The starting design was an 83-residue helical minibinder that lay with its second and third helices against angio-associated migratory cell protein from a flowering plant, or possibly one domain of that protein.

Target sequence: MNVMFQIYGAGLSPWAATGGMDQKLIVWDLQHSLPRCTCEHKEGVACLSWLGSSKYVATGCVDGKVRVWDSLSGDCVRIYSGHSDAIQSLAVSANGDFLVSVSIDGTARVFEIAEFQ

Starting binder sequence: SNADKKLAKELEKILKAAMKLLKEILADPNMSAKERFAKRSEAGSYVLQAIERLADLPIGSPEHKQILSIIMEAADLNKKVQQ

A model of the two together, with the target as the first chain:
Amino acid sequence: MNVMFQIYGAGLSPWAATGGMDQKLIVWDLQHSLPRCTCEHKEGVACLSWLGSSKYVATGCVDGKVRVWDSLSGDCVRIYSGHSDAIQSLAVSANGDFLVSVSIDGTARVFEIAEFQ
Amino acid sequence: SNADKKLAKELEKILKAAMKLLKEILADPNMSAKERFAKRSEAGSYVLQAIERLADLPIGSPEHKQILSIIMEAADLNKKVQQ
Repeated sequence: MNVMFQIYGAGLSPWAATGGMDQKLIVWDLQHSLPRCTCEHKEGVACLSWLGSSKYVATGCVDGKVRVWDSLSGDCVRIYSGHSDAIQSLAVSANGDFLVSVSIDGTARVFEIAEFQ
Repeated sequence: SNADKKLAKELEKILKAAMKLLKEILADPNMSAKERFAKRSEAGSYVLQAIERLADLPIGSPEHKQILSIIMEAADLNKKVQQ
């Protein structure tokens, strides 16, 4: 099974985000061995990234959409469309204001994320 | 307990396998995108298995602390791979 992960290394209470072709983003409280939330997608999760040191996680999906999730509630709070094929990778800019997505469609897109702090 | 120590040895083994895959990526800057994705994904599946089984170790036990520490080591390697 294809699985991607990223751990937000917040000192004493690390959180992990995991996602893959089971169509789920799961956020884990590693210190307490608890899943915090499960965020359902319609297709496989190809990549993911925490948005800085915030509670928000972005996912890039096979459907070509980039979604932003509130890791505390499990709610999808933003959907970015525009790519015509699967998302390959996500990156957050050095200043934390922008999210860059790269797609199999041969393009990269930039989204403003400063509100997710 | 002996069951906790046995589980910890098992999880340590799969986490070391995950870290070996990540180290192979770091050691070969010319690795193909296909091979790089496959190794990252396999390592990710091992780390996920360890995260899931971490709940079977008592919180605060030496075994739980040991495995969590190794998961954090794997996360550090994964961060370097993403750079």

All structures and binding effects described here were computed, and none was measured.

The binder's second helix ran from the target's N-terminal residues, Asn2 to Phe5, across to target Trp28 and Leu30. The third helix covered target Ile7, Pro14 and Leu30, with hydrogen bonds from binder His64 to target Ser33 and from binder Asn78 to the backbone of target Phe5. Every swap below was made in the binder and judged against the reference, meaning the best design up to that point.

The first variant combined Ile59→Thr, Leu68→Ile and Ala75→Gly. Loop residue Ile59 had rested on target His32, while in the third helix Leu68 had met target Leu30 and Gln31, and Ala75 target Ile7. Taken as a whole, the variant was predicted to bind more tightly, and it became the reference. Ile68 lay on target Pro14 and Leu30, and Thr59 and Gly75 only grazed the surface. Binder Leu54, His64 and Ile71 gained contacts with target Leu30, Gln31 and Ile7, respectively. Trimming side chains may have let the helices settle closer, though no single swap could be credited.

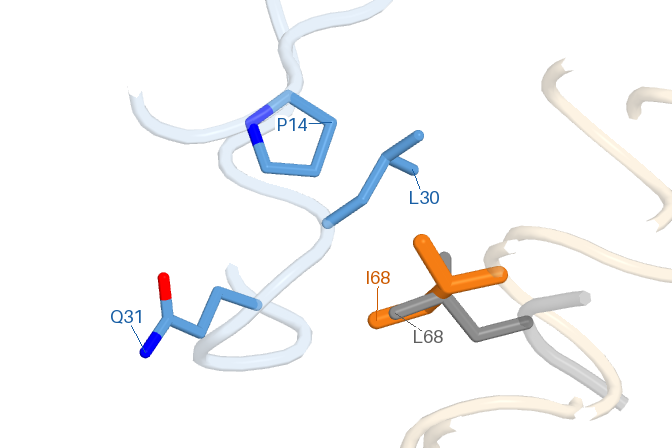
Leu68→Ile beside target Pro14, Leu30 and Gln31, with the old side chain in gray, the new one in orange and target residues in blue. Here and below, any dashes link polar atoms that lie close in one sampled model; the description keeps to bonds found in a majority of the models.

Ala55→Lys lengthened a second-helix residue that had only brushed target Ser33. The computed verdict was a probable improvement, and the swap was carried forward. The lysine made no more contact than the alanine had, but neighboring Leu54 now packed against target Ser33. The benefit may have been indirect, through local positioning or charge.

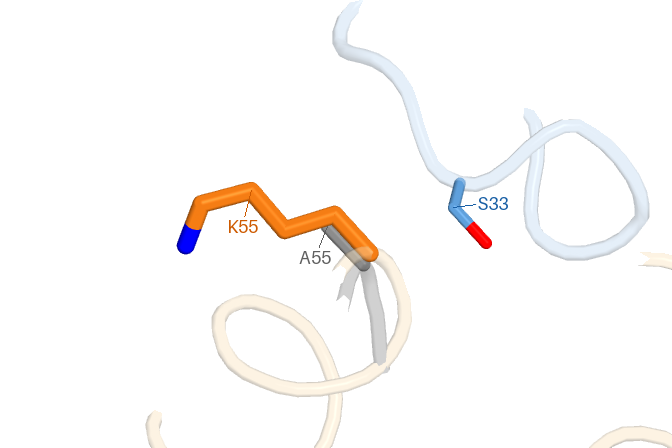
Ala55→Lys near target Ser33.

Asn2→Pro came with Arg40→Leu. The binder's Asn2, in the first helix, had no lasting contact, whereas Arg40 in the second had lain against target Met4. Following these swaps, modelled binding was weaker. Pro2 stayed clear of the target, and Leu40 only skimmed target Val3. Binder Ser41 lost its hydrogen bonds to the backbone of target Met1 and Val3, and binder Gln82 its bond to target Gln6, suggesting a looser hold on the target's N-terminus.

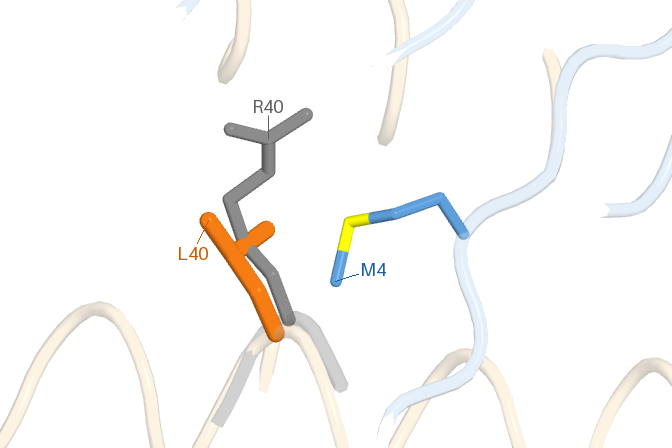
Arg40→Leu near target Met4.

Lys6→Glu changed a first-helix residue away from the interface, and Gly75→Phe one that had lightly touched target Phe5 and Ile7. With both in place, binding was expected to fall sharply. Glu6 made no steady contact, while Phe75 reached target Phe5, Gln6, Ile7 and Ala16. However, binder Arg40 came off target Met4, Ile71 came off target Ile7, and Ser41 lost its bond to the target Val3 backbone. The ring plausibly propped the surfaces apart, although it was not tested alone.

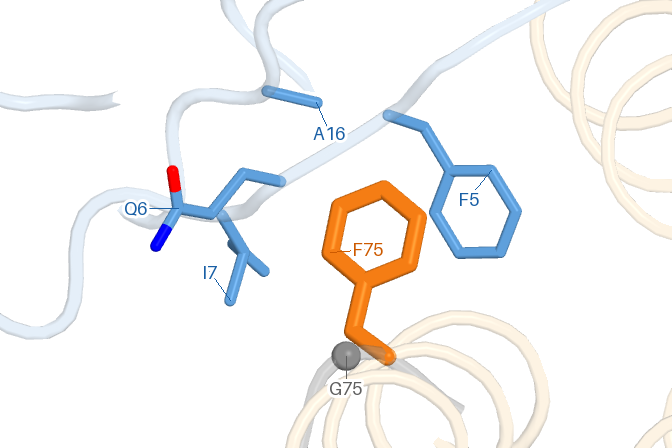
Gly75→Phe among target Phe5, Gln6, Ile7 and Ala16.

The next variant joined Asn2→Pro and Arg40→Leu with Lys65→Glu in the third helix. Of the three old residues, only Arg40 had held a steady contact, with target Met4. The combination hurt predicted binding. Pro2 and Glu65 stayed off the target, and Leu40 again just grazed target Val3. Binder Ser41 lost the same backbone bonds and Leu54 left target Ser33, so the N-terminal grip again seemed to have loosened.

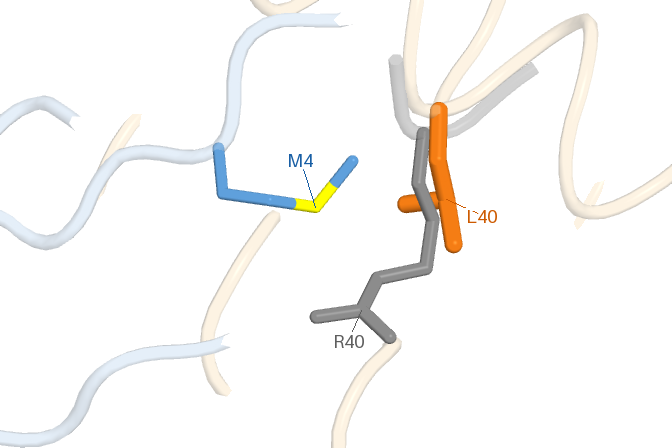
Arg40→Leu beside target Met4.

Gly44→Ile added a side chain where the second helix had passed lightly over target Val3 and Phe5. The predicted outcome was a large loss of affinity. Ile44 packed on both residues, and binder Ile51 gained target Phe5. In exchange, binder Phe37 lost target Met4, Ile71 lost target Ile7, and Ser41 lost its bond to the target Val3 backbone. Glycine probably allowed a close approach that a branched side chain obstructed.

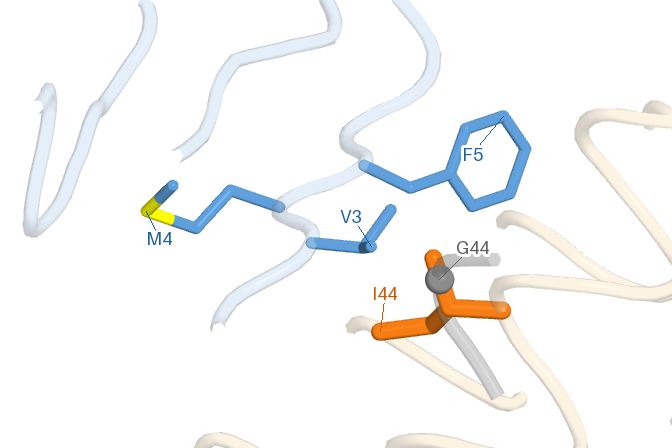
Gly44→Ile against target Val3, Met4 and Phe5.

Ser41→Asp, Ile51→Arg and Lys55→Ile all fell in the second helix. Ser41 had hydrogen-bonded to target Asn2 and the backbone of target Met1 and Val3, Ile51 had covered target Trp28 and Leu30, and Lys55 had brushed target Ser33. This variant was predicted to bind far less tightly, and it could not be placed reliably on the target. Aspartate ordinarily cannot donate a hydrogen bond as serine does, and arginine brought charge to a hydrophobic patch, so either could have contributed.

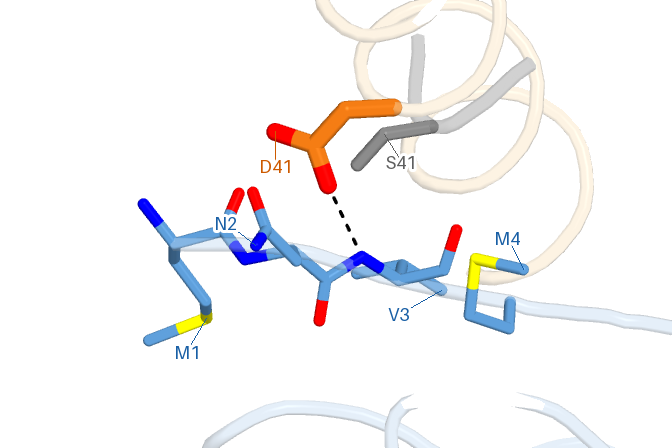
Ser41→Asp near target Met1, Asn2, Val3 and Met4.

Val47→Ile, Ile68→Phe and Asn78→Trp enlarged three interface residues. Val47 and Asn78 had packed against target Phe5, with Asn78 also bonding to its backbone, and Ile68 had rested on target Leu30. The computed result was a severe impairment, with no dependable binding position. Crowding and removal of the asparagine's amide were both plausible causes.

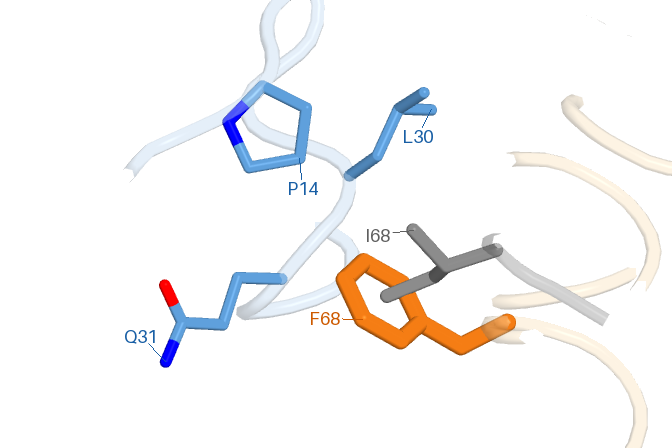
Ile68→Phe near target Pro14, Leu30 and Gln31.

Gly44→Phe, Leu48→Gln and Ile51→Tyr reworked the middle of the second helix. Gly44 had skimmed target Val3 and Phe5, Leu48 had spanned target Val3, Thr18 and Trp28, and Ile51 had met target Trp28 and Leu30. After these swaps, modelled binding was much weaker and the arrangement of the complex uncertain. Bulk at position 44 may again have interfered, as may polar groups on a largely nonpolar surface.

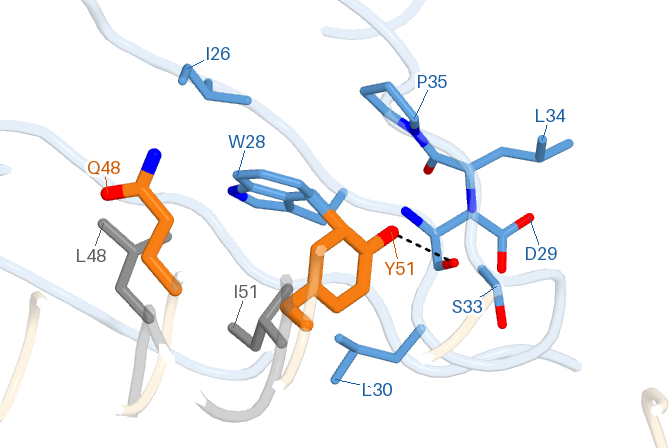
Ile51→Tyr and Leu48→Gln near target Ile26, Trp28, Leu30 and Ser33.

Arg40→Leu was then paired with Lys65→Glu only, replacing the arginine on target Met4 and a lysine with no steady partner. Binding was expected to decrease relative to the reference. Glu65 formed a hydrogen bond to target Gln31, but Leu40 made only glancing contact with target Val3, and binder Ser41 lost its bonds to target Met1, Asn2 and Val3. The new bond apparently did not make up for those losses.

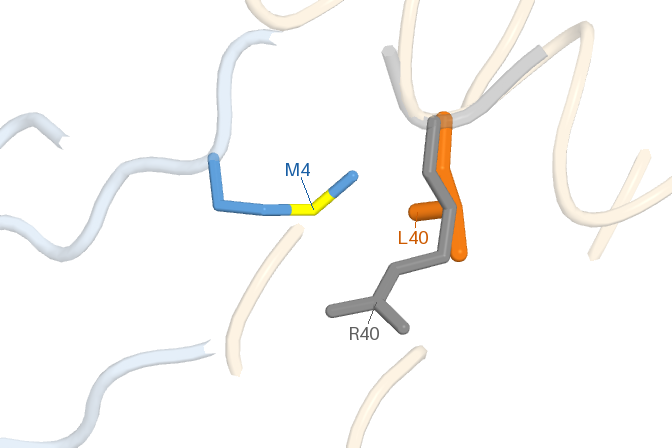
Arg40→Leu and target Met4.

Glu52→Val and Lys55→Tyr changed second-helix residues that had, respectively, packed on target Trp28 and brushed target Ser33. The pair did considerable harm to predicted binding. Val52 kept the tryptophan contact and Tyr55 settled on target Ser33, which binder Leu54 lost. That exchange hardly explained so large a drop, although removing two charged, helix-friendly residues may have mattered.

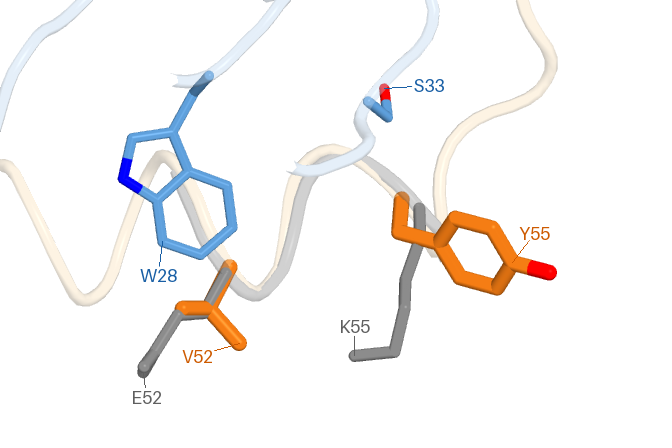
Lys55→Tyr and Glu52→Val beside target Trp28 and Ser33.

Leu48→Met accompanied Leu54→Phe. Leu48 had touched target Val3, Thr18 and Trp28, while Leu54 had packed on target Leu30 and Ser33 and bonded to the serine through its own backbone. The prediction was a loss of affinity. Met48 no longer reached target Trp28, and Phe54 kept its packing but lost the hydrogen bond. Binder Ile68 also left target Leu30, and Ser41 lost its bond to target Met1. Shape seemed to matter here beyond hydrophobicity.

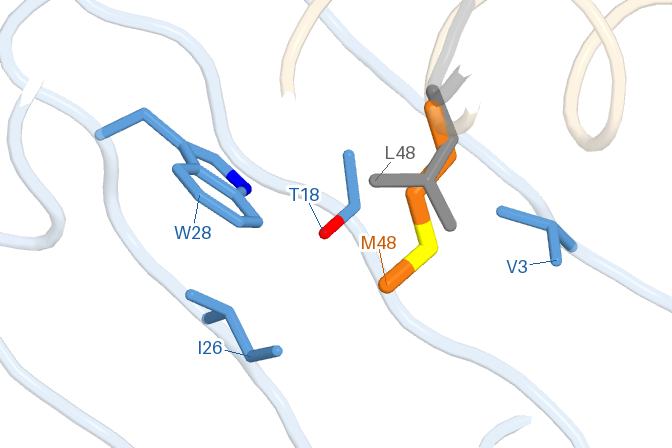
Leu48→Met among target Val3, Thr18, Ile26 and Trp28.

Leu54→Trp and Ile71→Ser replaced the leucine on target Leu30 and Ser33 and the third-helix isoleucine on target Ile7. Together they were predicted to bind much less tightly. Trp54 retained only target Leu30, and Ser71 scarcely reached target Ile7 and Leu30. Binder His64 gained a bond to the target Leu30 backbone, while Met72 lost target Pro14. A poor fit at position 54 and lost nonpolar cover at 71 could each have been responsible.

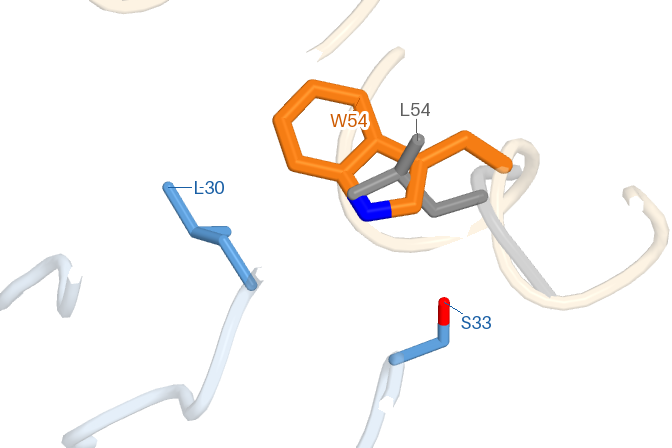
Leu54→Trp beside target Leu30 and Ser33.

Val47→Leu and Ile51→Met altered the residues lying on target Phe5 and on target Trp28 and Leu30, respectively. The calculations pointed to a major impairment. Both new side chains kept those partners, and binder Leu48 lost target Thr18. The contacts explained little, though the compact, β-branched originals may have fitted more snugly.

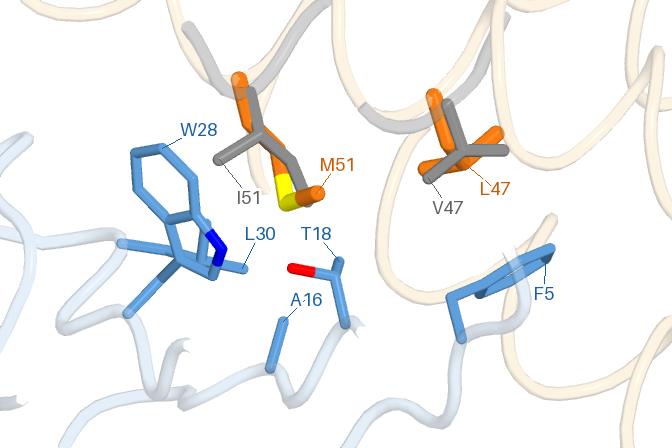
Ile51→Met and Val47→Leu near target Phe5, Thr18, Trp28 and Leu30.

Lys80→Arg changed a third-helix residue with no steady target contact. Following this swap, modelled binding was weaker. The arginine stayed off the target too, and the contacts offered no explanation.

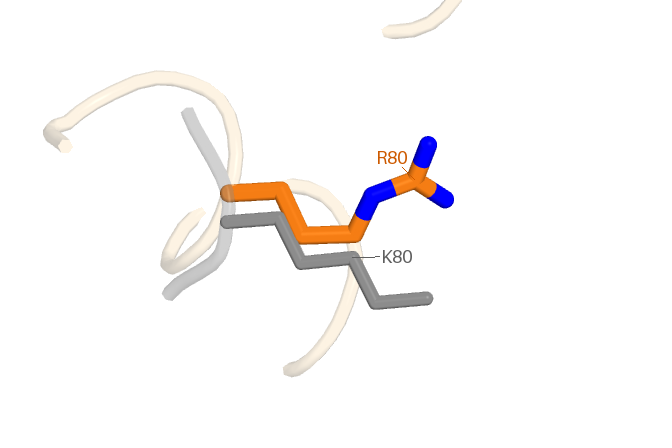
Lys80→Arg, with no target residue close enough to be drawn.

Arg40→Leu was next combined with Val81→Ala. Arg40 had lain on target Met4, and Val81, near the end of the third helix, had no lasting partner. Binding was expected to increase, and this variant became the reference. Leu40 now packed on target Met4, a suitable nonpolar pairing that the earlier Leu40 variants had lacked. Ala81 stayed off the target, while binder Ser41 lost its bond to target Met1 and Met72 its contact with target Ile7. The leucine's effect seemed to depend on its accompanying swaps, but neither change was isolated.

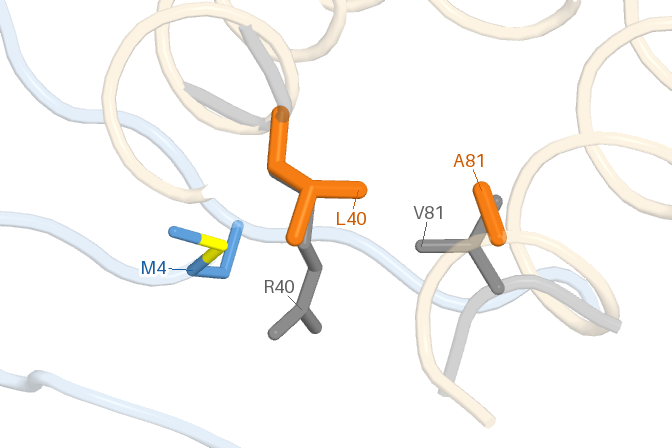
Arg40→Leu and Val81→Ala, with target Met4.

Leu40→Arg restored the original residue in place of the leucine on target Met4, while Lys55→Glu reversed a charge at the fringe of target Ser33. The pair badly hurt predicted binding. Arg40 still packed on target Met4 and Glu55 still brushed target Ser33, so the contacts gave no reason. Because arginine had served in earlier references, the charge reversal was a reasonable but unconfirmed suspect.

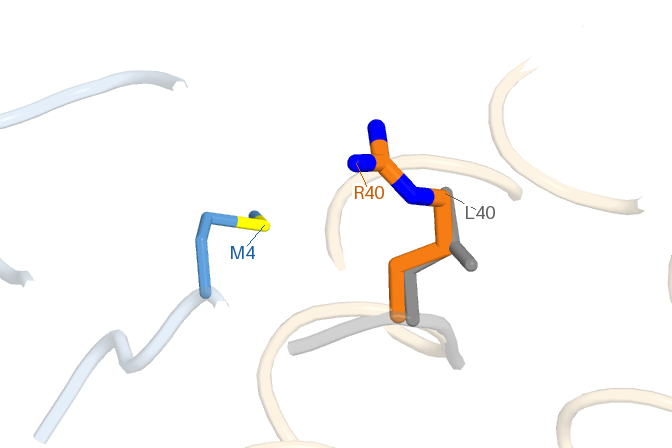
Leu40→Arg beside target Met4.

Leu54→Ile changed only the branching of the residue that had packed on target Leu30 and Ser33 and made a backbone hydrogen bond to the latter. The predicted outcome was a steep loss of affinity. Ile54 still touched target Ser33 but lost both target Leu30 and the hydrogen bond. Phenylalanine and tryptophan had also lacked that bond, suggesting that leucine's shape let side chain and backbone engage together.

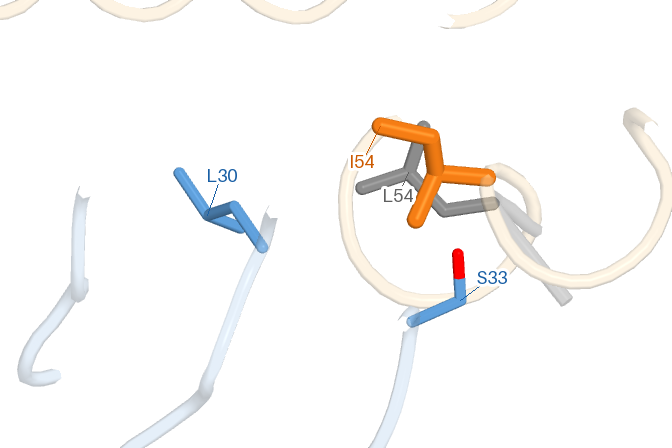
Leu54→Ile near target Leu30 and Ser33.

The best design overall carried Arg40→Leu, Ala55→Lys, Ile59→Thr, Leu68→Ile, Ala75→Gly and Val81→Ala. It was predicted to bind far better than the start, with a confidently modelled interface.

Final binder sequence: SNADKKLAKELEKILKAAMKLLKEILADPNMSAKERFAKLSEAGSYVLQAIERLKDLPTGSPEHKQIISIIMEAGDLNKKAQQ

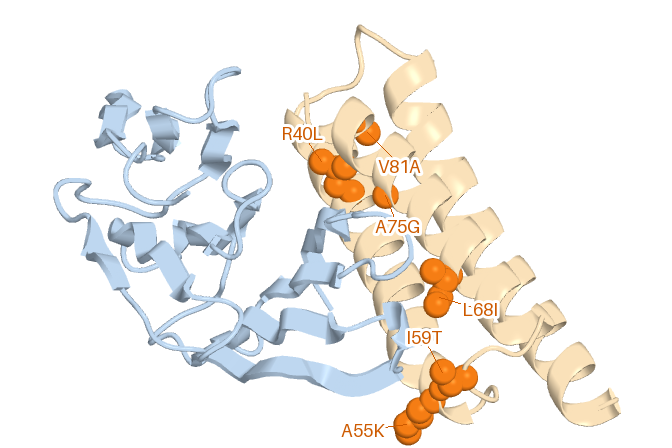
The whole final complex, with the target in pale blue, the binder in pale orange and side chains that differ from the start as orange spheres.

For this target, the predictions favored a close-fitting, mostly aliphatic binder face. Val47 covered target Phe5, Leu48 and Ile51 shared target Trp28, and Ile51, Leu54 and Ile68 gathered around target Leu30. Ile71 and Met72 covered target Ile7 and Pro14, while Phe37 and, in the right context, Leu40 met target Met4. Hydrogen bonds framed this face: binder Ser41 to target Asn2 and the Val3 backbone, Asn78 to the target Phe5 backbone, Gln82 to target Gln6, and His64 and the Leu54 backbone to target Ser33.

The clearest predicted preferences, each backed by a single swap, were glycine over isoleucine at binder position 44, leucine over isoleucine at 54, lysine over alanine at 55 and, for no evident reason, lysine over arginine at 80. Combined swaps argued more tentatively for keeping position 75 small and for avoiding aromatic bulk at 44, 54 and 68 and polar side chains at 48, 51 and 71. Larger side chains that made new contacts were disfavored when they cost the design existing ones.